# Editing a minibinder against a DUF1825 protein

Our target was a DUF1825 domain-containing protein. Its binding site was a largely helical surface, rich in methionines and other hydrophobic residues, with polar side chains among them.

Target sequence: MSFFNSEVVRAEMTEIQELQEEVYGNVFKFPSMDKEEKKFHVSLLEKLIDKQRILYTRLSLSDDPEAKQMKDNIYESAKMMGLPDGTDMNVVFNNMSKMLDVMKDQIDKTGSDL

We began with this 72-residue minibinder: SKKFLKFFLGLFETYYVLKFIFIAINKDIDTAISIADAAESAADSFADEGDDEKFKKISKELIKAIKELEKQ

The two are predicted to dock like this:
Amino acid sequence: MSFFNSEVVRAEMTEIQELQEEVYGNVFKFPSMDKEEKKFHVSLLEKLIDKQRILYTRLSLSDDPEAKQMKDNIYESAKMMGLPDGTDMNVVFNNMSKMLDVMKDQIDKTGSDL
Amino acid sequence: SKKFLKFFLGLFETYYVLKFIFIAINKDIDTAISIADAAESAADSFADEGDDEKFKKISKELIKAIKELEKQ
């Protein structure tokens, strides 16, 4: 019954960690990237967000006390990000998806000298 | 535990990475490059400390860069 010792969860956490390292390693280089580099970087960030959303869903459905404690910690932290009372992480993930869509449009419209 | 820390902190870090990129792409490109270069230089001042300390420093400089971009 240990959520974090599940083979699926551990594999998902490893994939997330690898994506985080790549995304973080290039984050400050983003403004100077050309158009194709920006598209690739945003695609990695999108993949990272998607995997985090899937793992959060698994966590939110778990009966493991460790997962329940983590869910409570995440809920309190969402309030620190300025979300309204009663907001859940699905609202956070939906907002991130909207931001991704806007960014993709902006990158496509930037012209030839990205 | 380490498992909690990795996943819990990762959600915040991903949000701030997204926020930085979103704001930066909507700002003057020379301004965004200047702010990002300053943030990278500050984060790199601890490069000799190891990868964990580098990630912590990147997180601090990311939040600072977001605030600076928001002033622009």

The binder's first helix ran along the site, while its second and third helices met the target around Y24, F28 and P31. Every structure and effect here was computed rather than measured, each effect by comparing predicted interfaces. Each candidate was made from, and judged against, the best design so far, which I'll call the parent sequence.

## F to G at position 4, A to S at position 32, I to G at position 58

These edits reached all three helices. Binder F4 had touched the target's own F4, E66 and M70, while binder A32 and I58 had met target P31 and Y24, respectively.

The candidate was predicted to bind far worse. It could not be placed reliably, but two glycines plausibly cost both packing and helix stability.

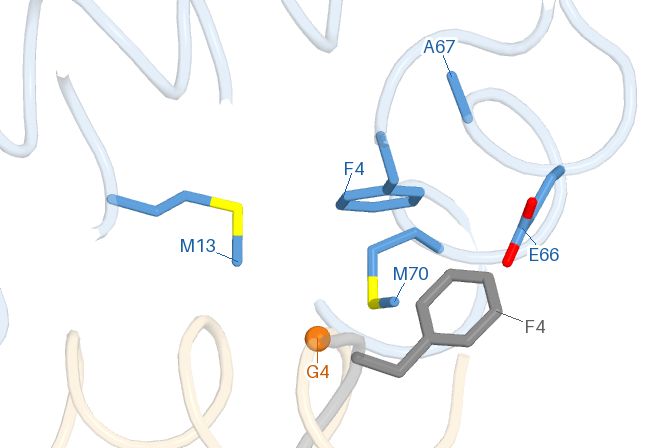
F to G at position 4 near target F4, E66 and M70, with the old side chain gray, the new orange and target residues blue. Throughout, dashed lines are the polar contacts of just the one model drawn; some don't hold up in repeat predictions, and the text doesn't count them.

## F to M at position 7, N to Q at position 26, A to N at position 32

Binder F7 had rested against target L55, L59 and M70. Binder N26 had grazed target Q106, and A32 had touched target P31.

The modelled interface deteriorated sharply. The methionine lay by target M13, Q17 and Q20 instead, the glutamine had no lasting partner, and the asparagine kept P31. Leaving the hydrophobic patch may have hurt, though no edit was isolated.

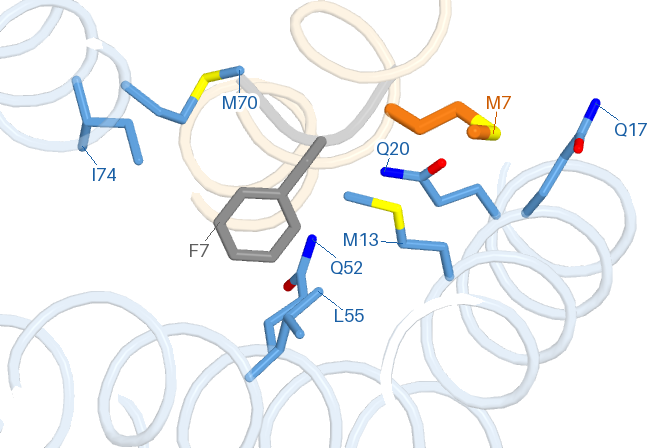
F to M at position 7, near target M13, Q17, L55 and M70.

## L to F at position 18, A to E at position 24

Binder L18 had nestled among target L45, M96, M99, L100 and M103, while A24 had only brushed target P31.

This pair was predicted to be strongly deleterious, and no dependable arrangement emerged. Perhaps the ring overfilled the pocket, although the added charge could also have mattered.

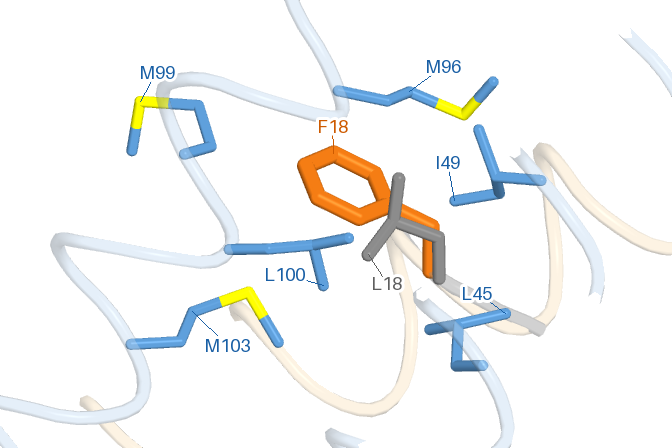
L to F at position 18, among target L45, M96 and M103.

## L to I at position 11, F to L at position 12

Midway along the binder's first helix, L11 had contacted target Q52 and I74, and F12 had covered target S77 and M81.

Together the edits were predicted to be neutral. Isoleucine met target Q52, Y56, M89 and F93, and leucine met target A78, M81, L83 and M89. One hydrophobic arrangement apparently substituted for another, and the parent sequence stayed.

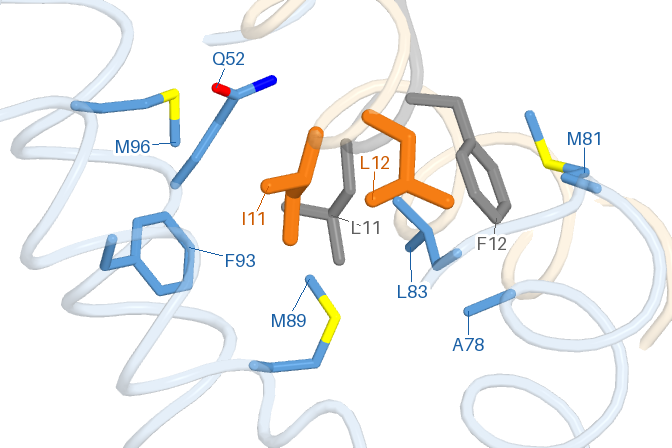
L to I at position 11 and F to L at position 12, near target Q52, M81 and M89.

## E to V at position 13

Binder E13 had lain against target Y24.

With valine, the design was predicted to bind better, and it became the parent sequence. Valine kept that contact, and binder T14 and the backbone of G10 gained hydrogen bonds to the same tyrosine. A small nonpolar neighbour probably suited the ring better than a carboxylate.

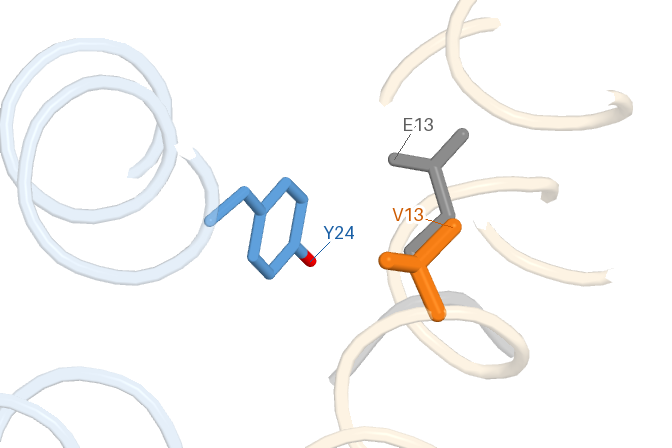
E to V at position 13, beside target Y24.

## F to L at position 4

In this parent sequence, binder F4 touched target F4, V9, M13 and M70.

Predicted binding hardly moved, and the edit was not kept. Leucine retained target F4 and M70, suggesting that an aromatic ring was dispensable here.

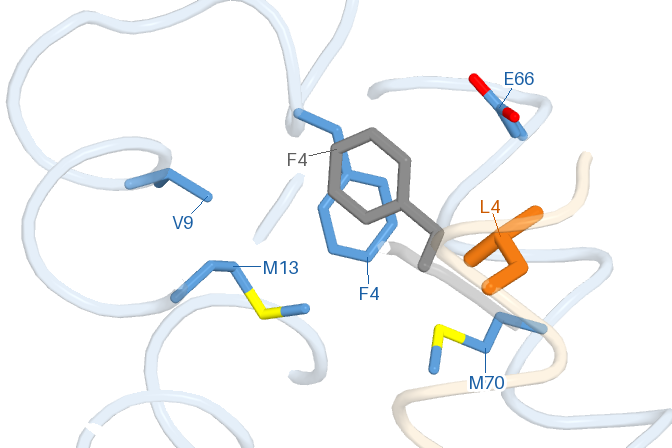
F to L at position 4, near target F4, V9, M13 and M70.

## A to E at position 43, I to K at position 58

Binder A43, on the second helix, had skimmed target F28. Binder I58, on the third, now had no consistent target partner.

The edits were predicted to destabilize the complex greatly. Glutamate pressed against target Y24 and F28, while lysine found no regular contact. Charge beside those rings, or disturbed packing within the binder, might explain the loss.

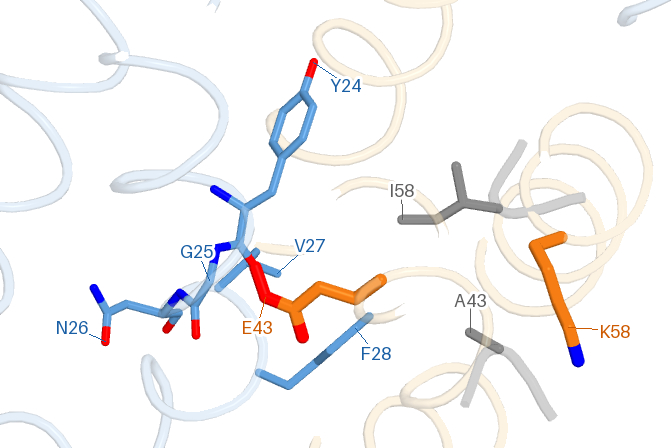
A to E at position 43 and I to K at position 58, near target Y24 and F28, with the old binder overlaid on the new pose.

## I to V at position 21, A to H at position 24, E to D at position 40

Binder I21 had touched target V27, F30 and M103, and A24 had grazed target P31. Binder E40 had leaned on target F28 and formed a salt bridge with K29.

Much weaker binding was predicted. Valine lost target V27, histidine met F30 and P31, and aspartate lost the bridge and scarcely reached F28. Shortening two side chains while enlarging another may have spoiled the fit.

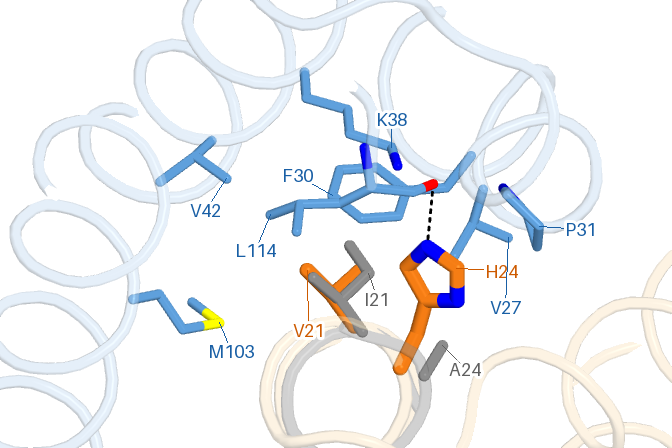
I to V at position 21 and A to H at position 24, near target V27, F30 and P31.

## F to Y at position 22

Binder F22 had covered target M99, V102 and M103.

The edit was predicted to be neutral and was left behind. Tyrosine kept the same partners, so the ring presumably did the work and the hydroxyl added little.

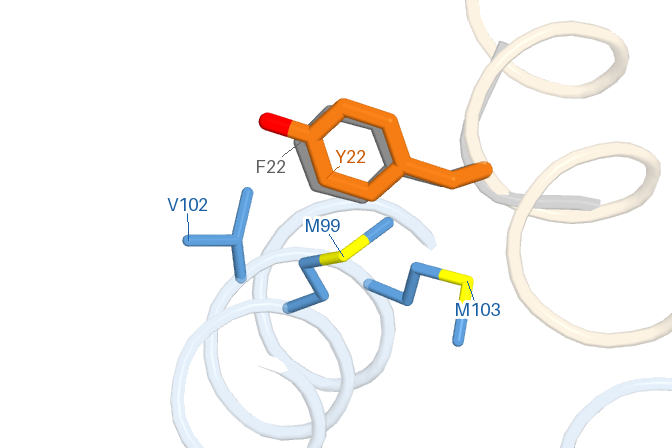
F to Y at position 22, beside target M99, V102 and M103.

## F to I at position 20, A to R at position 32, L to I at position 62

These binder residues had shared one target patch: F20 met V27, F28 and P31, A32 met P31, and L62 met V27 and F28.

The combination was predicted to be highly deleterious. With no trustworthy placement, there were no contacts to explain it, though reshaping the surface from three helices could have ruined the match.

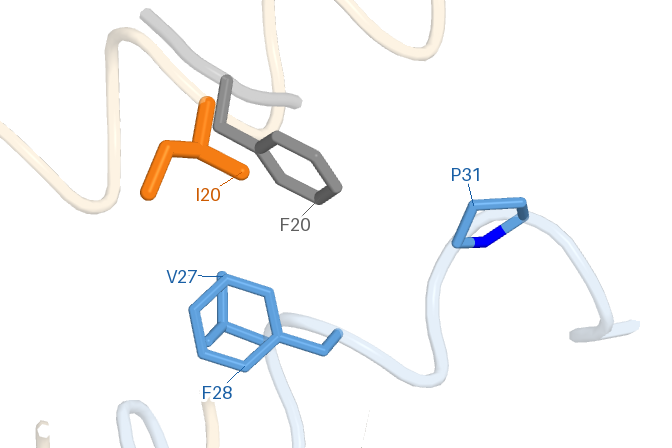
F to I at position 20, near target V27, F28 and P31.

## F to R at position 4, E to Q at position 40

Recall that binder F4 touched target F4, V9, M13 and M70, while binder E40 met target F28 and paired with K29.

The modelled interface improved, and both edits entered the parent sequence. Arginine still lay against target F4 and M70 and added a salt bridge to E66. Glutamine kept target F28 without the K29 bridge. Arginine's long, charge-tipped chain may have suited this mixed patch, but neither edit was tried alone.

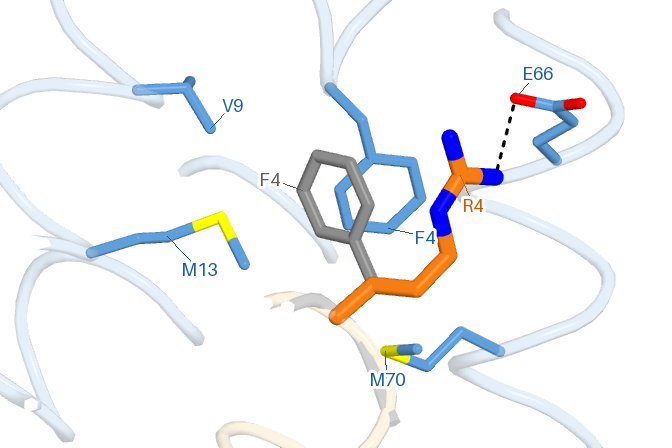
F to R at position 4, near target F4, E66 and M70.

## L to V at position 18

Binder L18 had occupied the pocket lined by target L45, M96, M99, L100 and M103.

This candidate was predicted to bind much more weakly. Valine no longer reached target L100 or M103. Taken with the earlier phenylalanine candidate, that suggested a pocket sized for leucine.

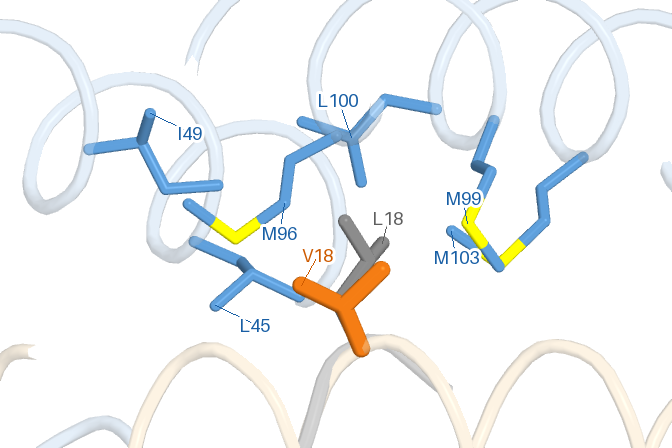
L to V at position 18, among target L45, L100 and M103.

## L to I at position 11, Y to L at position 16

Binder L11 now touched target Q52, I74 and M89, and binder Y16 rested on target M81.

A large destabilization of the complex was predicted. Isoleucine traded target I74 for Y56 and F93, and the new leucine lost hold of M81. Either loss could have contributed.

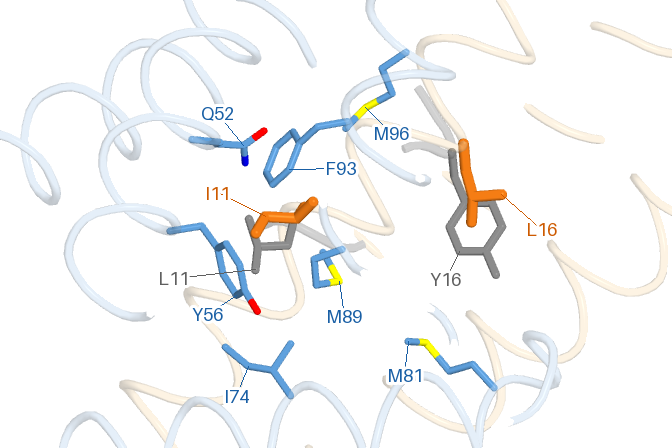
L to I at position 11 and Y to L at position 16, near target I74, M81 and F93.

## L to I at position 11

Here only binder L11 changed, at its contact with target Q52, I74 and M89.

The candidate was predicted to bind worse, though less severely, implying that losing binder Y16 had added harm. Isoleucine again exchanged target I74 for Y56 and F93. Branching next to the backbone probably fitted less well. The earlier neutral pairing may have reflected compensation from position 12, or its different parent sequence.

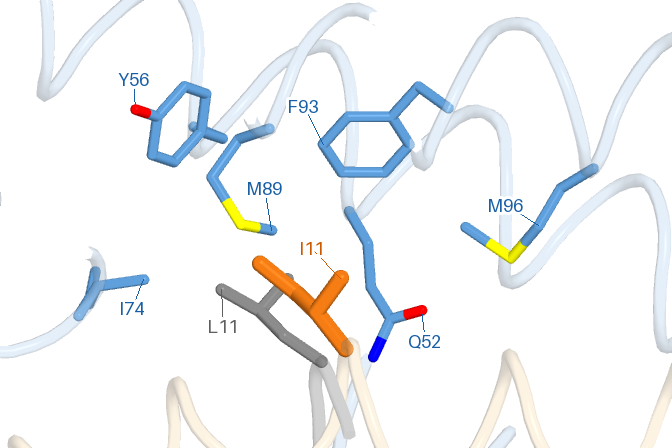
L to I at position 11, among target Y56, I74 and F93.

## V to Y at position 17

Binder V17 had sat among target Y24, V27 and L45.

The modelled interface deteriorated. Tyrosine reached target V23 and hydrogen-bonded to H41, but left Y24, and binder F20 and I21 both lost target V27. The larger ring seemingly disrupted more than its hydrogen bond repaid.

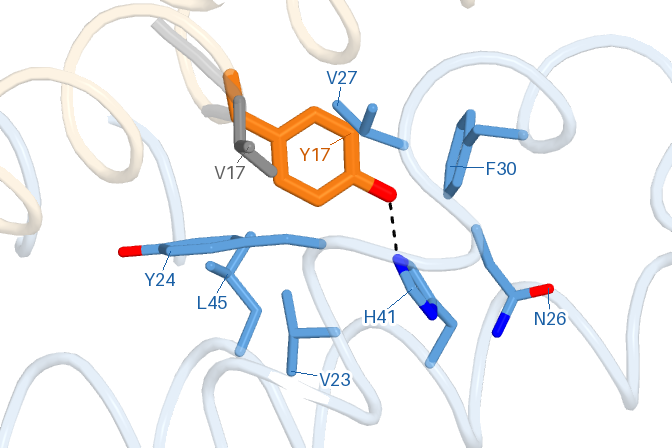
V to Y at position 17, near target V23, V27 and H41.

## L to G at position 11

We came back to the binder leucine spanning target Q52, I74 and M89.

Glycine was predicted to be severely deleterious. It made only glancing contact with target Q52, M89 and M96, probably leaving a cavity and loosening the helix.

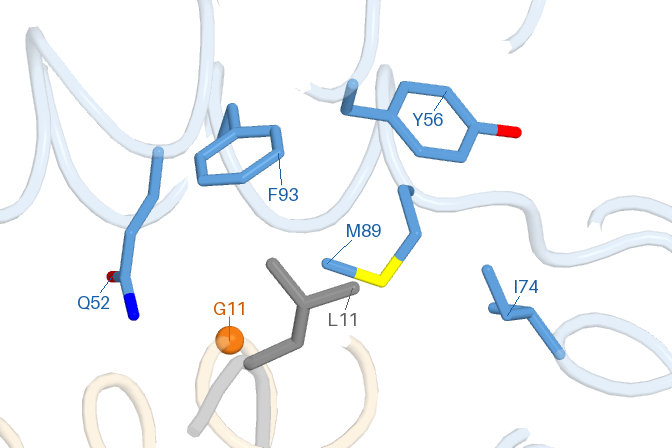
L to G at position 11, near target Q52, I74 and M89.

## F to Y at position 20, A to E at position 36

Binder F20 and A36 had both touched target F28 and P31, with F20 also reaching target V27.

Predicted binding became far worse. Tyrosine kept target V27 and F28, and glutamate met F28 and K29, but neither held P31. Larger, more polar groups may have been unsuited to this close nonpolar contact.

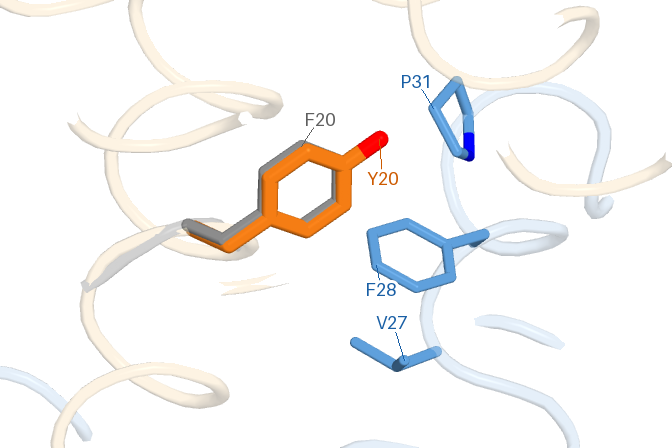
F to Y at position 20, beside target V27, F28 and P31.

## F to Q at position 22, A to G at position 36

Binder F22 had spanned target M99, V102 and M103, and binder A36 had tucked against target F28 and P31.

The modelled interface deteriorated greatly. Glutamine retained only target M103, glycine just brushed F28, and binder A32 and I33 lost target P31. Removing nonpolar surface in two places was the likely cost.

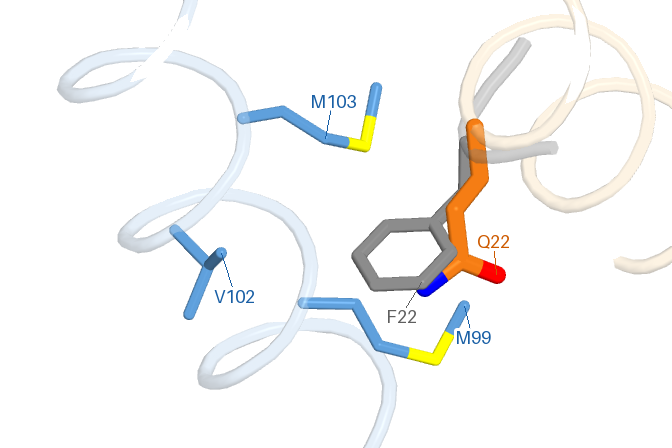
F to Q at position 22, near target M99, V102 and M103.

## K to L at position 6, I to E at position 21, K to R at position 54

Binder K6 had skimmed target Q17 and Q20, and I21 had contacted target V27, F30 and M103. Binder K54, on the third helix, had no persistent target partner.

The trio was predicted to stabilize the complex and was kept. Leucine settled against target Q17, with a backbone hydrogen bond to Q20. Glutamate preserved isoleucine's contacts and hydrogen-bonded to target H41, while arginine formed a salt bridge with target E21. Adding polar partners without sacrificing packing plausibly helped, though no single edit could be credited.

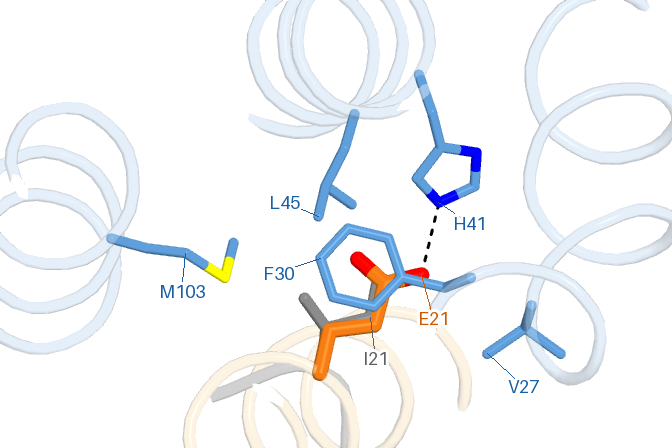
I to E at position 21, among target V27, F30, H41 and M103.

## What this target wants from a binder

That candidate was the best overall, predicted to bind far better than the starting design.

Final sequence: SKKRLLFFLGLFVTYYVLKFEFIAINKDIDTAISIADAAQSAADSFADEGDDERFKKISKELIKAIKELEKQ

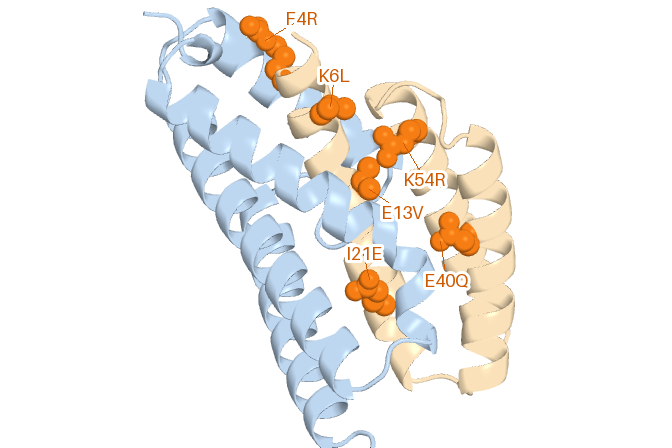
The final complex, with the target pale blue, the binder pale orange and side chains differing from the start as orange spheres.

The predictions favored a closely fitted, hydrophobic first helix. On the binder, that meant leucines at positions 11 and 18, valines at 13 and 17 beside target Y24, and either phenylalanine or tyrosine at 22. Combined edits also supported, less directly, keeping binder F7, Y16 and F20, along with a small A36 against target F28 and P31.

Charge was favored where it found a partner, though always alongside other edits: binder R4 with target E66, binder E21 with target H41, and binder R54 with target E21.

The candidates that fared poorly in the predictions put glycine into helices, resized snugly packed side chains, or added charge around target Y24, F28 and P31. A new hydrogen bond did not ensure a better modelled interface when the surrounding packing was lost.